A nanobody against the EFTu/EF1A C-terminal domain

The starting design is a nanobody that sits against the beta strands of its target, an arthropod protein containing the C-terminal domain of translation elongation factor EFTu/EF1A. Structures and binding changes here all come from computation, and none was measured in the lab.

Target sequence: MVMAKPGTVKSHDHLETQVYVLSKEEGGRPKPFTSYFQPQMFCLTWDTSCQVTIPDKEMVMPGEDSKLILRLFKPMVIEQGQRFTLRDGMQTLGTGVVTKILPSLKEDDRQQLLEGKKAREKRLAAQSAKN

Starting nanobody: QVQLQESGGGLVQAGGSLRLSCAASRSSPINTIMNWYRQPPGMQRELVATILGRFYIDYADSVKGRFTISRDRARNTVYLQMNSLKPEDTGVYYCNALENDLKRGSLGFYWGQGTQVTVSS

Modelled complex:
């Protein structure tokens, strides 16, 4: 009768996390970052680009702990407690844990997130053509 | 490769205490994220405690207030102080490190061999 599947995996795109950002001496990215930074989030089974919001301060320095709000460019299978790594290209940024699943991004917010990436890429391409 | 070795398990009466240790062969995982898991008889391994970075510590609801995770960076060791033990705390306790893979490709998860904790009434 009932086909409710225990443990049905669910995708999420909006996460509260706690992250430790590696110092330069630990092999991490040496530059600080601010909100709207766009690293890649890596889990065992997937990776995706995401946009960072730093709710409690202006920037995160190498060697610091920070709460980070992550808005994922693609909804991904994930749950509270999942461990992950952040990277910026070839450089490891840090390691974290998902502390809370936040309400899913509304369609408007999701479109702005995705269009922001495309607009940024287009702007950078236009800047290269200028000079 | 990081090597992890747990110690401090044993048989203890309900209400008693034990202190588990997890020694790591090098410092890098001690500085990032270390976990304690346990596997009760006939059950899946479950997370007990996490220490991440400099300030983040979290516990499973079932052990909050009774267990304390801590770290001695100089000795590359993570501890789990277990107080007010209950029979349901019985199981094999494993420490676990997440090591950042500076090469791209995969996360490194490293496990110790485990230490048995048995809590009798």
């Amino acid at each position: 009768m009932v086909m409710a599947k225990p443990g049905t995996v669910k995708s999420h795109d909006h996460l509260e996390t706690q992250v430790y950002v590696l110092s330069k001496e630990e092999g991490g990215r040496p530059k600080p970052f601010t909100s709207y930074f766009q690293p890649q989030m890596f889990c065992l089974t997937w990776d995706t680009s995401c946009q960072v919001t730093i709710p409690d301060k202006e920037m995160v320095m190498p060697g610091e702990d920070s709460k980070l709000i992550l808005r994922l460019f693609k909804p991904m299978v994930i749950e509270q407690g999942q461990r992950f790594t952040l990277r910026d290209g070839m450089q490891t940024l840090g390691t974290g844990v998902v502390t809370k699943i936040l309400p899913s991004l509304k369609e408007d917010d999701r479109q702005q997130l995705l269009e922001g990436k495309k607009a940024r890429e287009k702007r950078l391409a236009a800047q290269s053509a200028k000079n | 490769q990081v090597q992890l070795q747990e110690s401090g398990g044993g048989l203890v009466q309900a209400g008693g205490s034990l202190r588990l240790s997890c020694a790591a062969s090098r410092s890098s995982p001690i500085n990032t994220i270390m976990n304690w898991y346990r596997q009760p008889p006939g059950m899946q391994r479950e997370l007990v405690a996490t220490i991440l970075g400099r300030f983040y510590i979290d516990y499973a609801d079932s052990v909050k207030g009774r267990f304390t995770i801590s770290r001695d960076r100089a000795r590359n060791t993570v501890y789990l102080q277990m107080n007010s033990l209950k029979p349901e705390d019985t199981g094999v306790y494993y420490c676990n490190a997440l090591e950042n893979d500076l090469k791209r490709g995969s996360l490194g998860f490293y496990w110790g061999q485990g230490t048995q904790v048995t809590v009798s009434s």

Residues are numbered sequentially along each chain, with no antibody numbering scheme. In the binder's CDR2, L52 lies across the target's Q18, V19, Y20 and G96, Y56 rests on target Q18, V97 and T99, and the backbones of R54 and F55 hydrogen bond to target D65. Binder N35 and T50 both hydrogen bond to target R83.

From CDR1, T32 touches target Y20 and I33 touches target T95. In CDR3, L98 leans on the target's R83 and T95, N100 meets its L22, T92 and T95, and L107 reaches its C43 and T85. Each mutant is made from the best design so far, the template, and compared with it.

1. Change: L52V/L107I. Predicted effect on the binder's hold on the target: far looser. With these replacements there is no reliable pose, so new contacts cannot be read. Both introduce a branch close to the backbone, and valine may be too short to span target Q18, V19, Y20 and G96 as L52 does. The lost fit could equally involve L107, beside target C43 and T85.

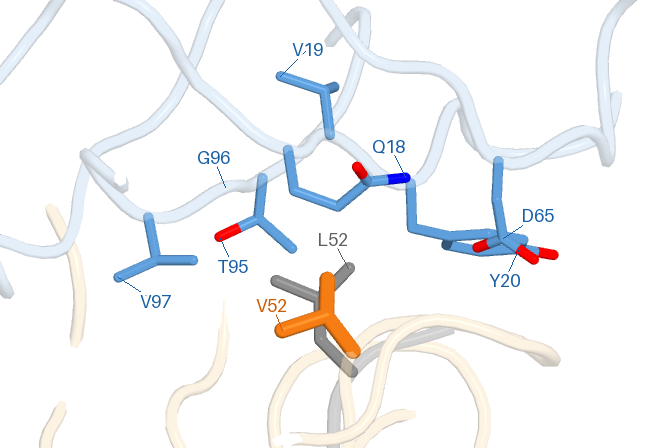
L52V among target Q18, V19, Y20 and G96, with the old side chain gray, the new one orange and target residues blue. Only one of the repeated predictions is pictured each time, with dashes for its possible hydrogen bonds; the description keeps to bonds found in a majority of the models.

2. Basically, N35W/F55N pushes predicted binding sharply downward. The model cannot place this mutant with confidence. Tryptophan is much larger than the asparagine that hydrogen bonds to target R83, while asparagine at 55 removes a ring that lies against target D65. Crowding, lost packing or both may be responsible.

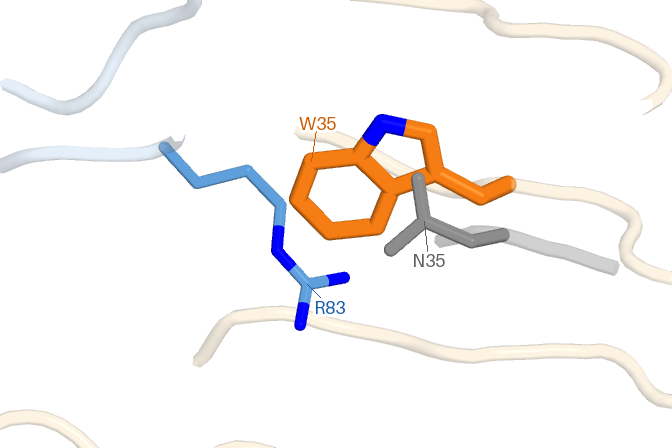
N35W beside target R83.

3. G53E/S106G on the target: probable severe impairment. No dependable pose emerges. In the template, G53 only grazes target Y20 and D65, and S106 only grazes target R87. Glutamate could crowd the CDR2 turn and bring negative charge near D65, while glycine could make CDR3 floppier.

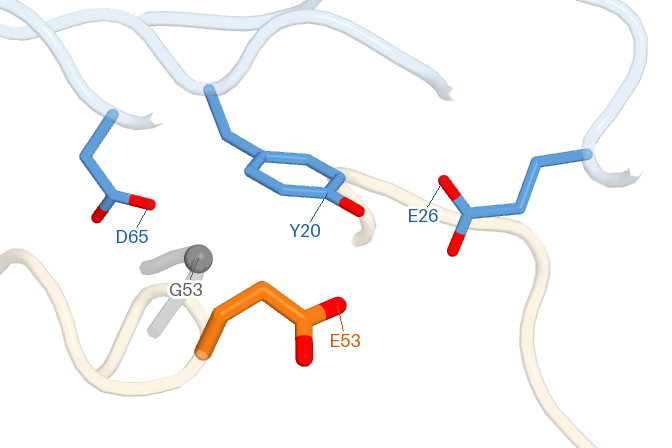
G53E laid onto the earlier pose, near target Y20, E26 and D65.

4. One would expect the T32V/K103R mutant, compared with the template, to bind the target more tightly. Neither new side chain makes a lasting contact, and position 32 actually loses its packing on target Y20. The gains are elsewhere in CDR3, where the G105 backbone hydrogen bonds to target T85 and L107 settles against target R83. The benefit seems indirect and cannot be assigned to either replacement. This mutant becomes the template.

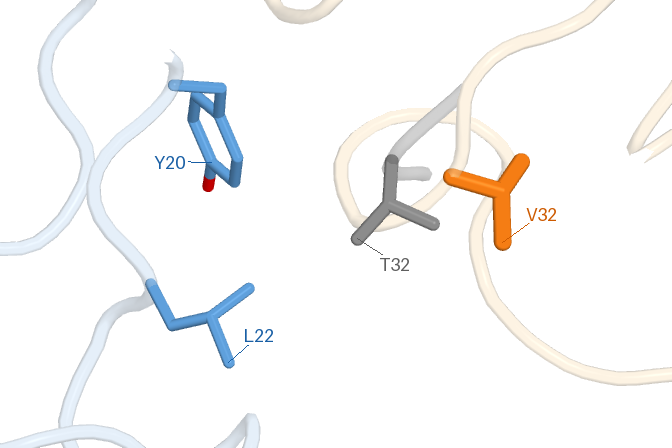
T32V near target Y20 and L22.

5. Change: L52E/L98E. Predicted effect on the binder's grip: much looser. The complex no longer has a trustworthy pose. L52 covers the target's strand surface around V19 and Y20, and L98 lies along target R83. A glutamate near that arginine might look attractive, but burying charges in place of leucines probably costs more than any salt bridge could repay.

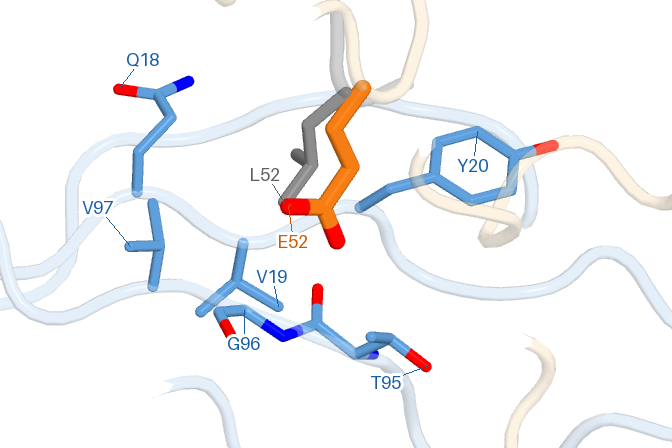
L52E laid onto the earlier pose, among target Q18, V19, Y20 and G96.

6. Basically, G105S moves expected binding downward. The backbone hydrogen bond from this CDR3 position to target T85 disappears, and serine finds no stable contact in exchange. Glycine can adopt backbone angles that other residues resist, which may be what lets the loop reach T85.

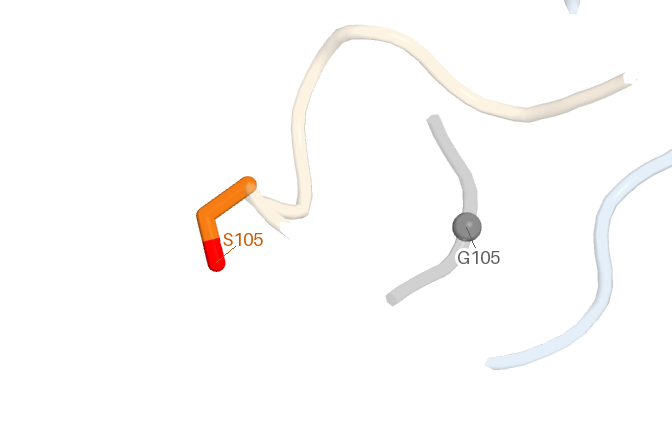
G105S, with the old binder laid onto the new pose and no target residue close enough to draw.

7. F109E on the target: probable improvement. Neither residue at this CDR3 position keeps contact with the target, and the only shift is that binder L52 loses its packing on target Q18. The contacts do not explain the gain. F109E joins the template.

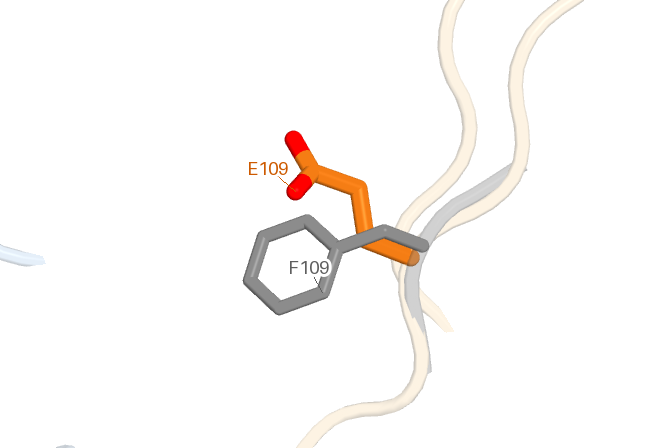
F109E, with no target residue close enough to draw.

8. One would expect the D58Y mutant to bind more weakly than the template. This CDR2 position has no persistent target contact as aspartate or as tyrosine, so the interface offers no explanation. The template keeps D58.

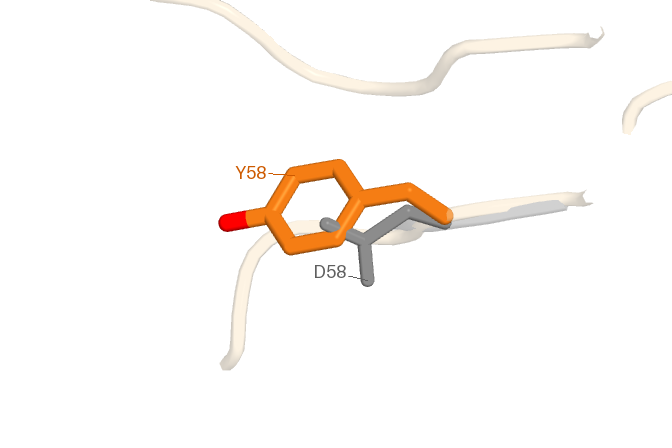
D58Y, with no target residue within drawing range.

9. Change: T50H/L52M. Predicted effect on the binder's hold: far looser. The mutant has no credible docked position. Histidine puts a bulky ring where a small hydroxyl group hydrogen bonds to target R83. Methionine stays hydrophobic but may not match leucine's branched shape against target V19, Y20, G96 and V97. Either could be the cause.

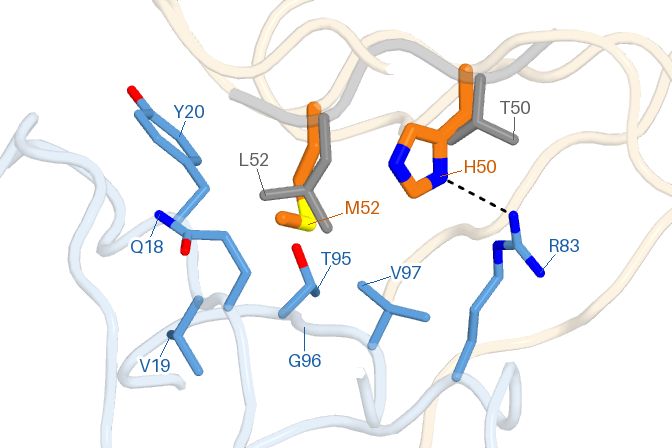
T50H and L52M with target R83, V19, Y20, G96 and V97.

10. Basically, Y56T drives predicted binding steeply downward. This replacement alone is enough to leave the pose uncertain. Tyrosine spreads its ring over the target's Q18, V97 and T99, and a small, polar threonine probably cannot cover that patch.

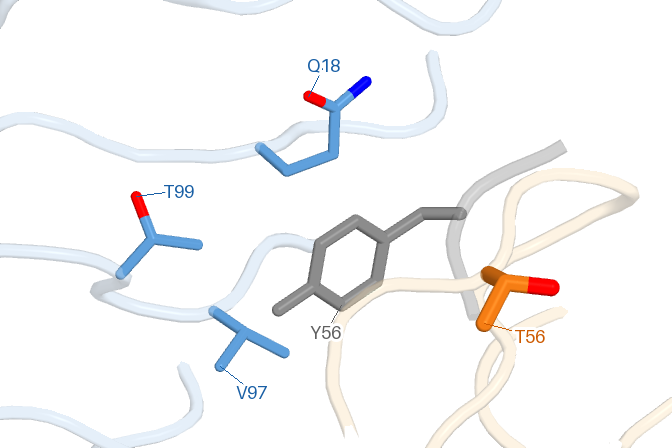
Y56T facing target Q18, V97 and T99.

11. R103S on the target: probable wash. Neither side chain holds on to the target in this pose, which fits the indifference to size and charge. Binder R54 loses its hydrogen bond to the backbone of target G63, at little apparent cost. R103 stays in the template.

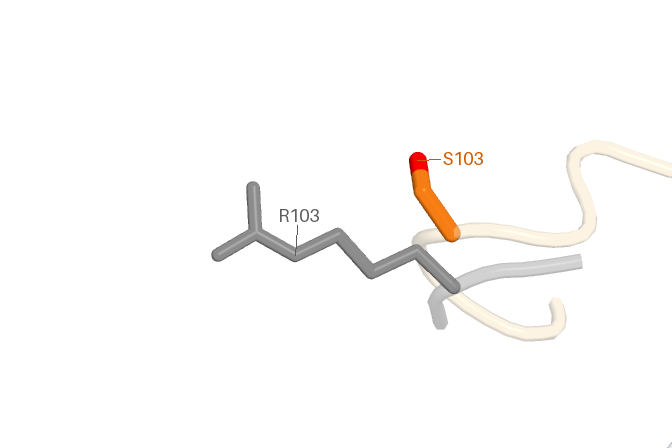
R103S, with no target residue near enough to draw.

12. One would expect Y56F/N100P to bind more tightly than the template. Phenylalanine keeps the packing on target Q18, V97 and T99, so the tyrosine hydroxyl appears dispensable, and binder L52 regains target Q18. Proline stays against target L22 but gives up asparagine's contacts with target T92 and T95.

Further along CDR3, L102 stops packing on target T92, but its backbone now hydrogen bonds to target R87, and the D101 backbone to T92. Proline may stiffen the loop in a shape suited to these bonds, though its effect cannot be separated from that of Y56F. Both replacements are carried forward.

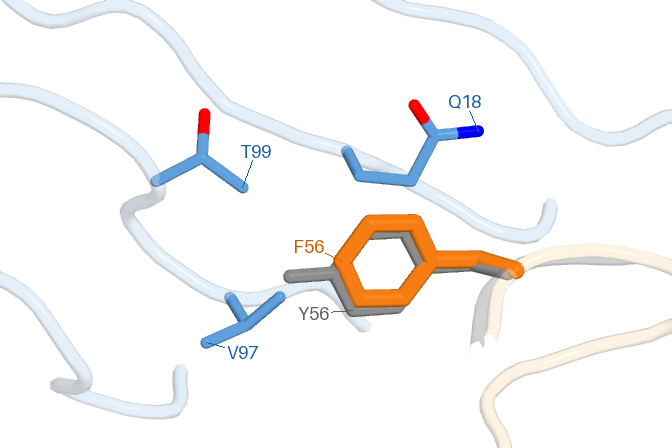
Y56F against target Q18, V97 and T99.

13. Change: L102A/G105S. Predicted effect on the binder's hold: looser. L102 rests on target G27 and bonds through its backbone to target R87 and T92, whereas alanine merely brushes the latter pair. S105 touches target F42 but loses the bond to target T85, and the backbone bonds from binder D101 and R103 go too. Since G105S is unfavorable alone, the share due to L102A is unclear.

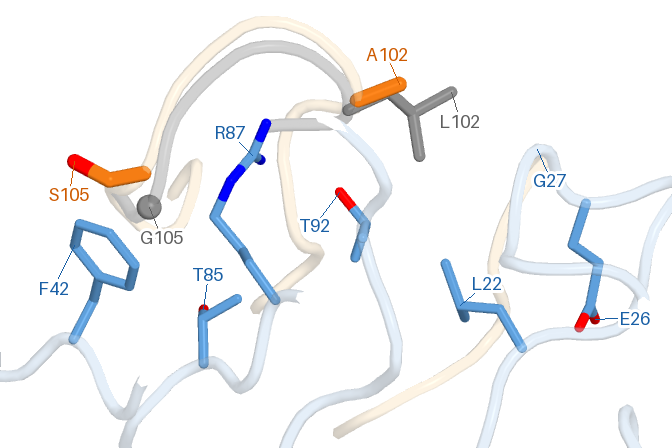
L102A and G105S near target G27, F42, T85, R87 and T92.

14. Basically, I33M/L98V pushes predicted binding nowhere. Methionine keeps isoleucine's contact with target R83 but not with T95, and the shorter V98 leaves R83 and only skims T95. Binder L52 and F56 also lose some packing around target V97, while L102 picks up target T92. This region seems to tolerate some hydrophobic reshuffling, and the template is unchanged.

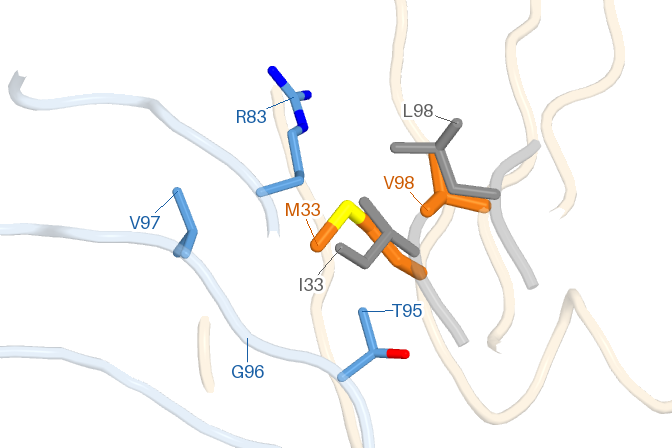
I33M and L98V around target R83, T95, G96 and V97.

15. V32T/R54K on the target: probable wash. V32 by now touches target Y20 and T95, and threonine keeps only Y20, while binder P100 picks up T95 and L107 picks up target T85. Lysine reproduces arginine's packing on Y20 and its hydrogen bonds to target G63 and D65, so either long, basic side chain seems to serve. Neither replacement is kept.

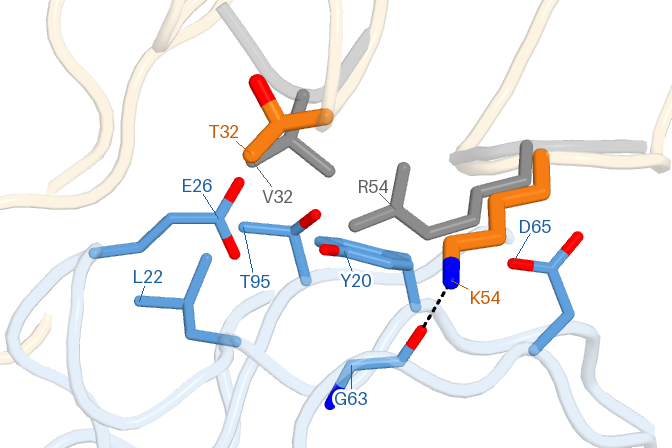
V32T and R54K near target Y20, G63, D65 and T95.

16. One would expect F56L/P100V to bind far more weakly than the template. No convincing pose is found. Leucine lacks the flat ring that covers target Q18, V97 and T99, and valine lacks proline's backbone constraint beside target L22. The result echoes Y56T and fits a need for an aromatic at 56, although P100V may contribute.

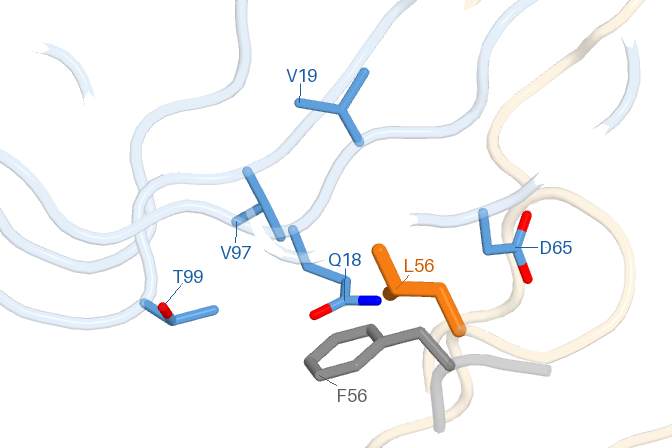
F56L near target Q18, V97 and T99.

17. Change: L98V/R103P. Predicted effect on the binder's hold: looser. V98 drops away from target R83, and position 103 trades its backbone hydrogen bond to target R87 for one to T92. Binder T50 loses its bond to R83 and D101 its bond to T92, and new packing by I30 and L102 on target L22 does not appear to compensate. L98V was tolerated alongside I33M, so suspicion leans toward proline, which has no backbone NH and may reshape the loop.

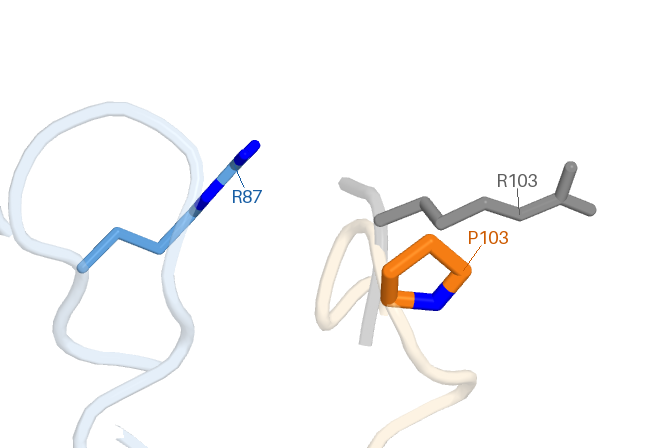
R103P beside target R87.

18. Basically, P29H/I33Q leaves expected binding where it is. P29 has only a glancing contact with target E26, and histidine has none that lasts. Glutamine exchanges isoleucine's packing on target R83 and T95 for a hydrogen bond to R83. That bond and new P100 packing on T95 may offset the packing lost by binder V32 and L52. The template stands.

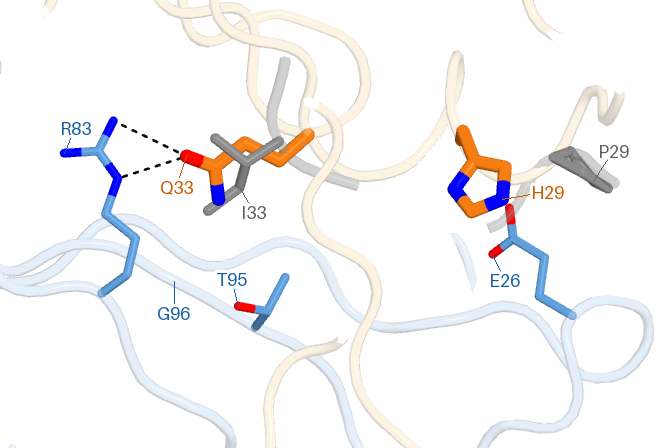
P29H and I33Q near target E26, R83 and T95.

The best design overall is mutant 12, which carries T32V/Y56F/N100P/K103R/F109E. It has a confidently modelled interface and is predicted to bind far better than the starting design.

Final nanobody: QVQLQESGGGLVQAGGSLRLSCAASRSSPINVIMNWYRQPPGMQRELVATILGRFFIDYADSVKGRFTISRDRARNTVYLQMNSLKPEDTGVYYCNALEPDLRRGSLGEYWGQGTQVTVSS

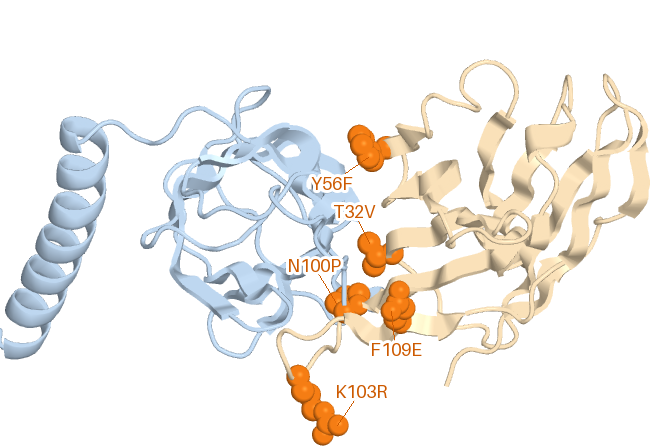
The final complex, with the target pale blue, the binder pale orange and the side chains that differ from the start as orange spheres.

On the target's strand surface, the predictions favor an aromatic ring at binder position 56, covering target Q18, V97 and T99. They also favor leucine at 52, against target Q18 through Y20, G96 and V97, though every alternative there came with another replacement. Nearby, binder 54 accepts arginine or lysine, and the backbones of 54 and 55 hold target D65. Around target R83, the favored designs keep small hydrogen-bonding side chains at binder 35 and 50, with hydrophobic support from 98 and 107. Positions 32 and 33 appear more forgiving.

In CDR3, the predictions favor a loop whose backbone, from 101 to 105, hydrogen bonds to target T85, R87 and T92. The best version has proline at 100 against target L22, leucine at 102 and glycine at 105. Glutamate at 109 and aspartate at 58 are also preferred, for reasons the contacts do not reveal.

The clearest things to avoid are threonine at 56, serine at 105 and tyrosine at 58, each predicted to weaken binding on its own. Paired replacements also argue, less directly, against bulk at 35 or 50, negative charge at 52, 53 or 98, leucine at 56 and proline at 103.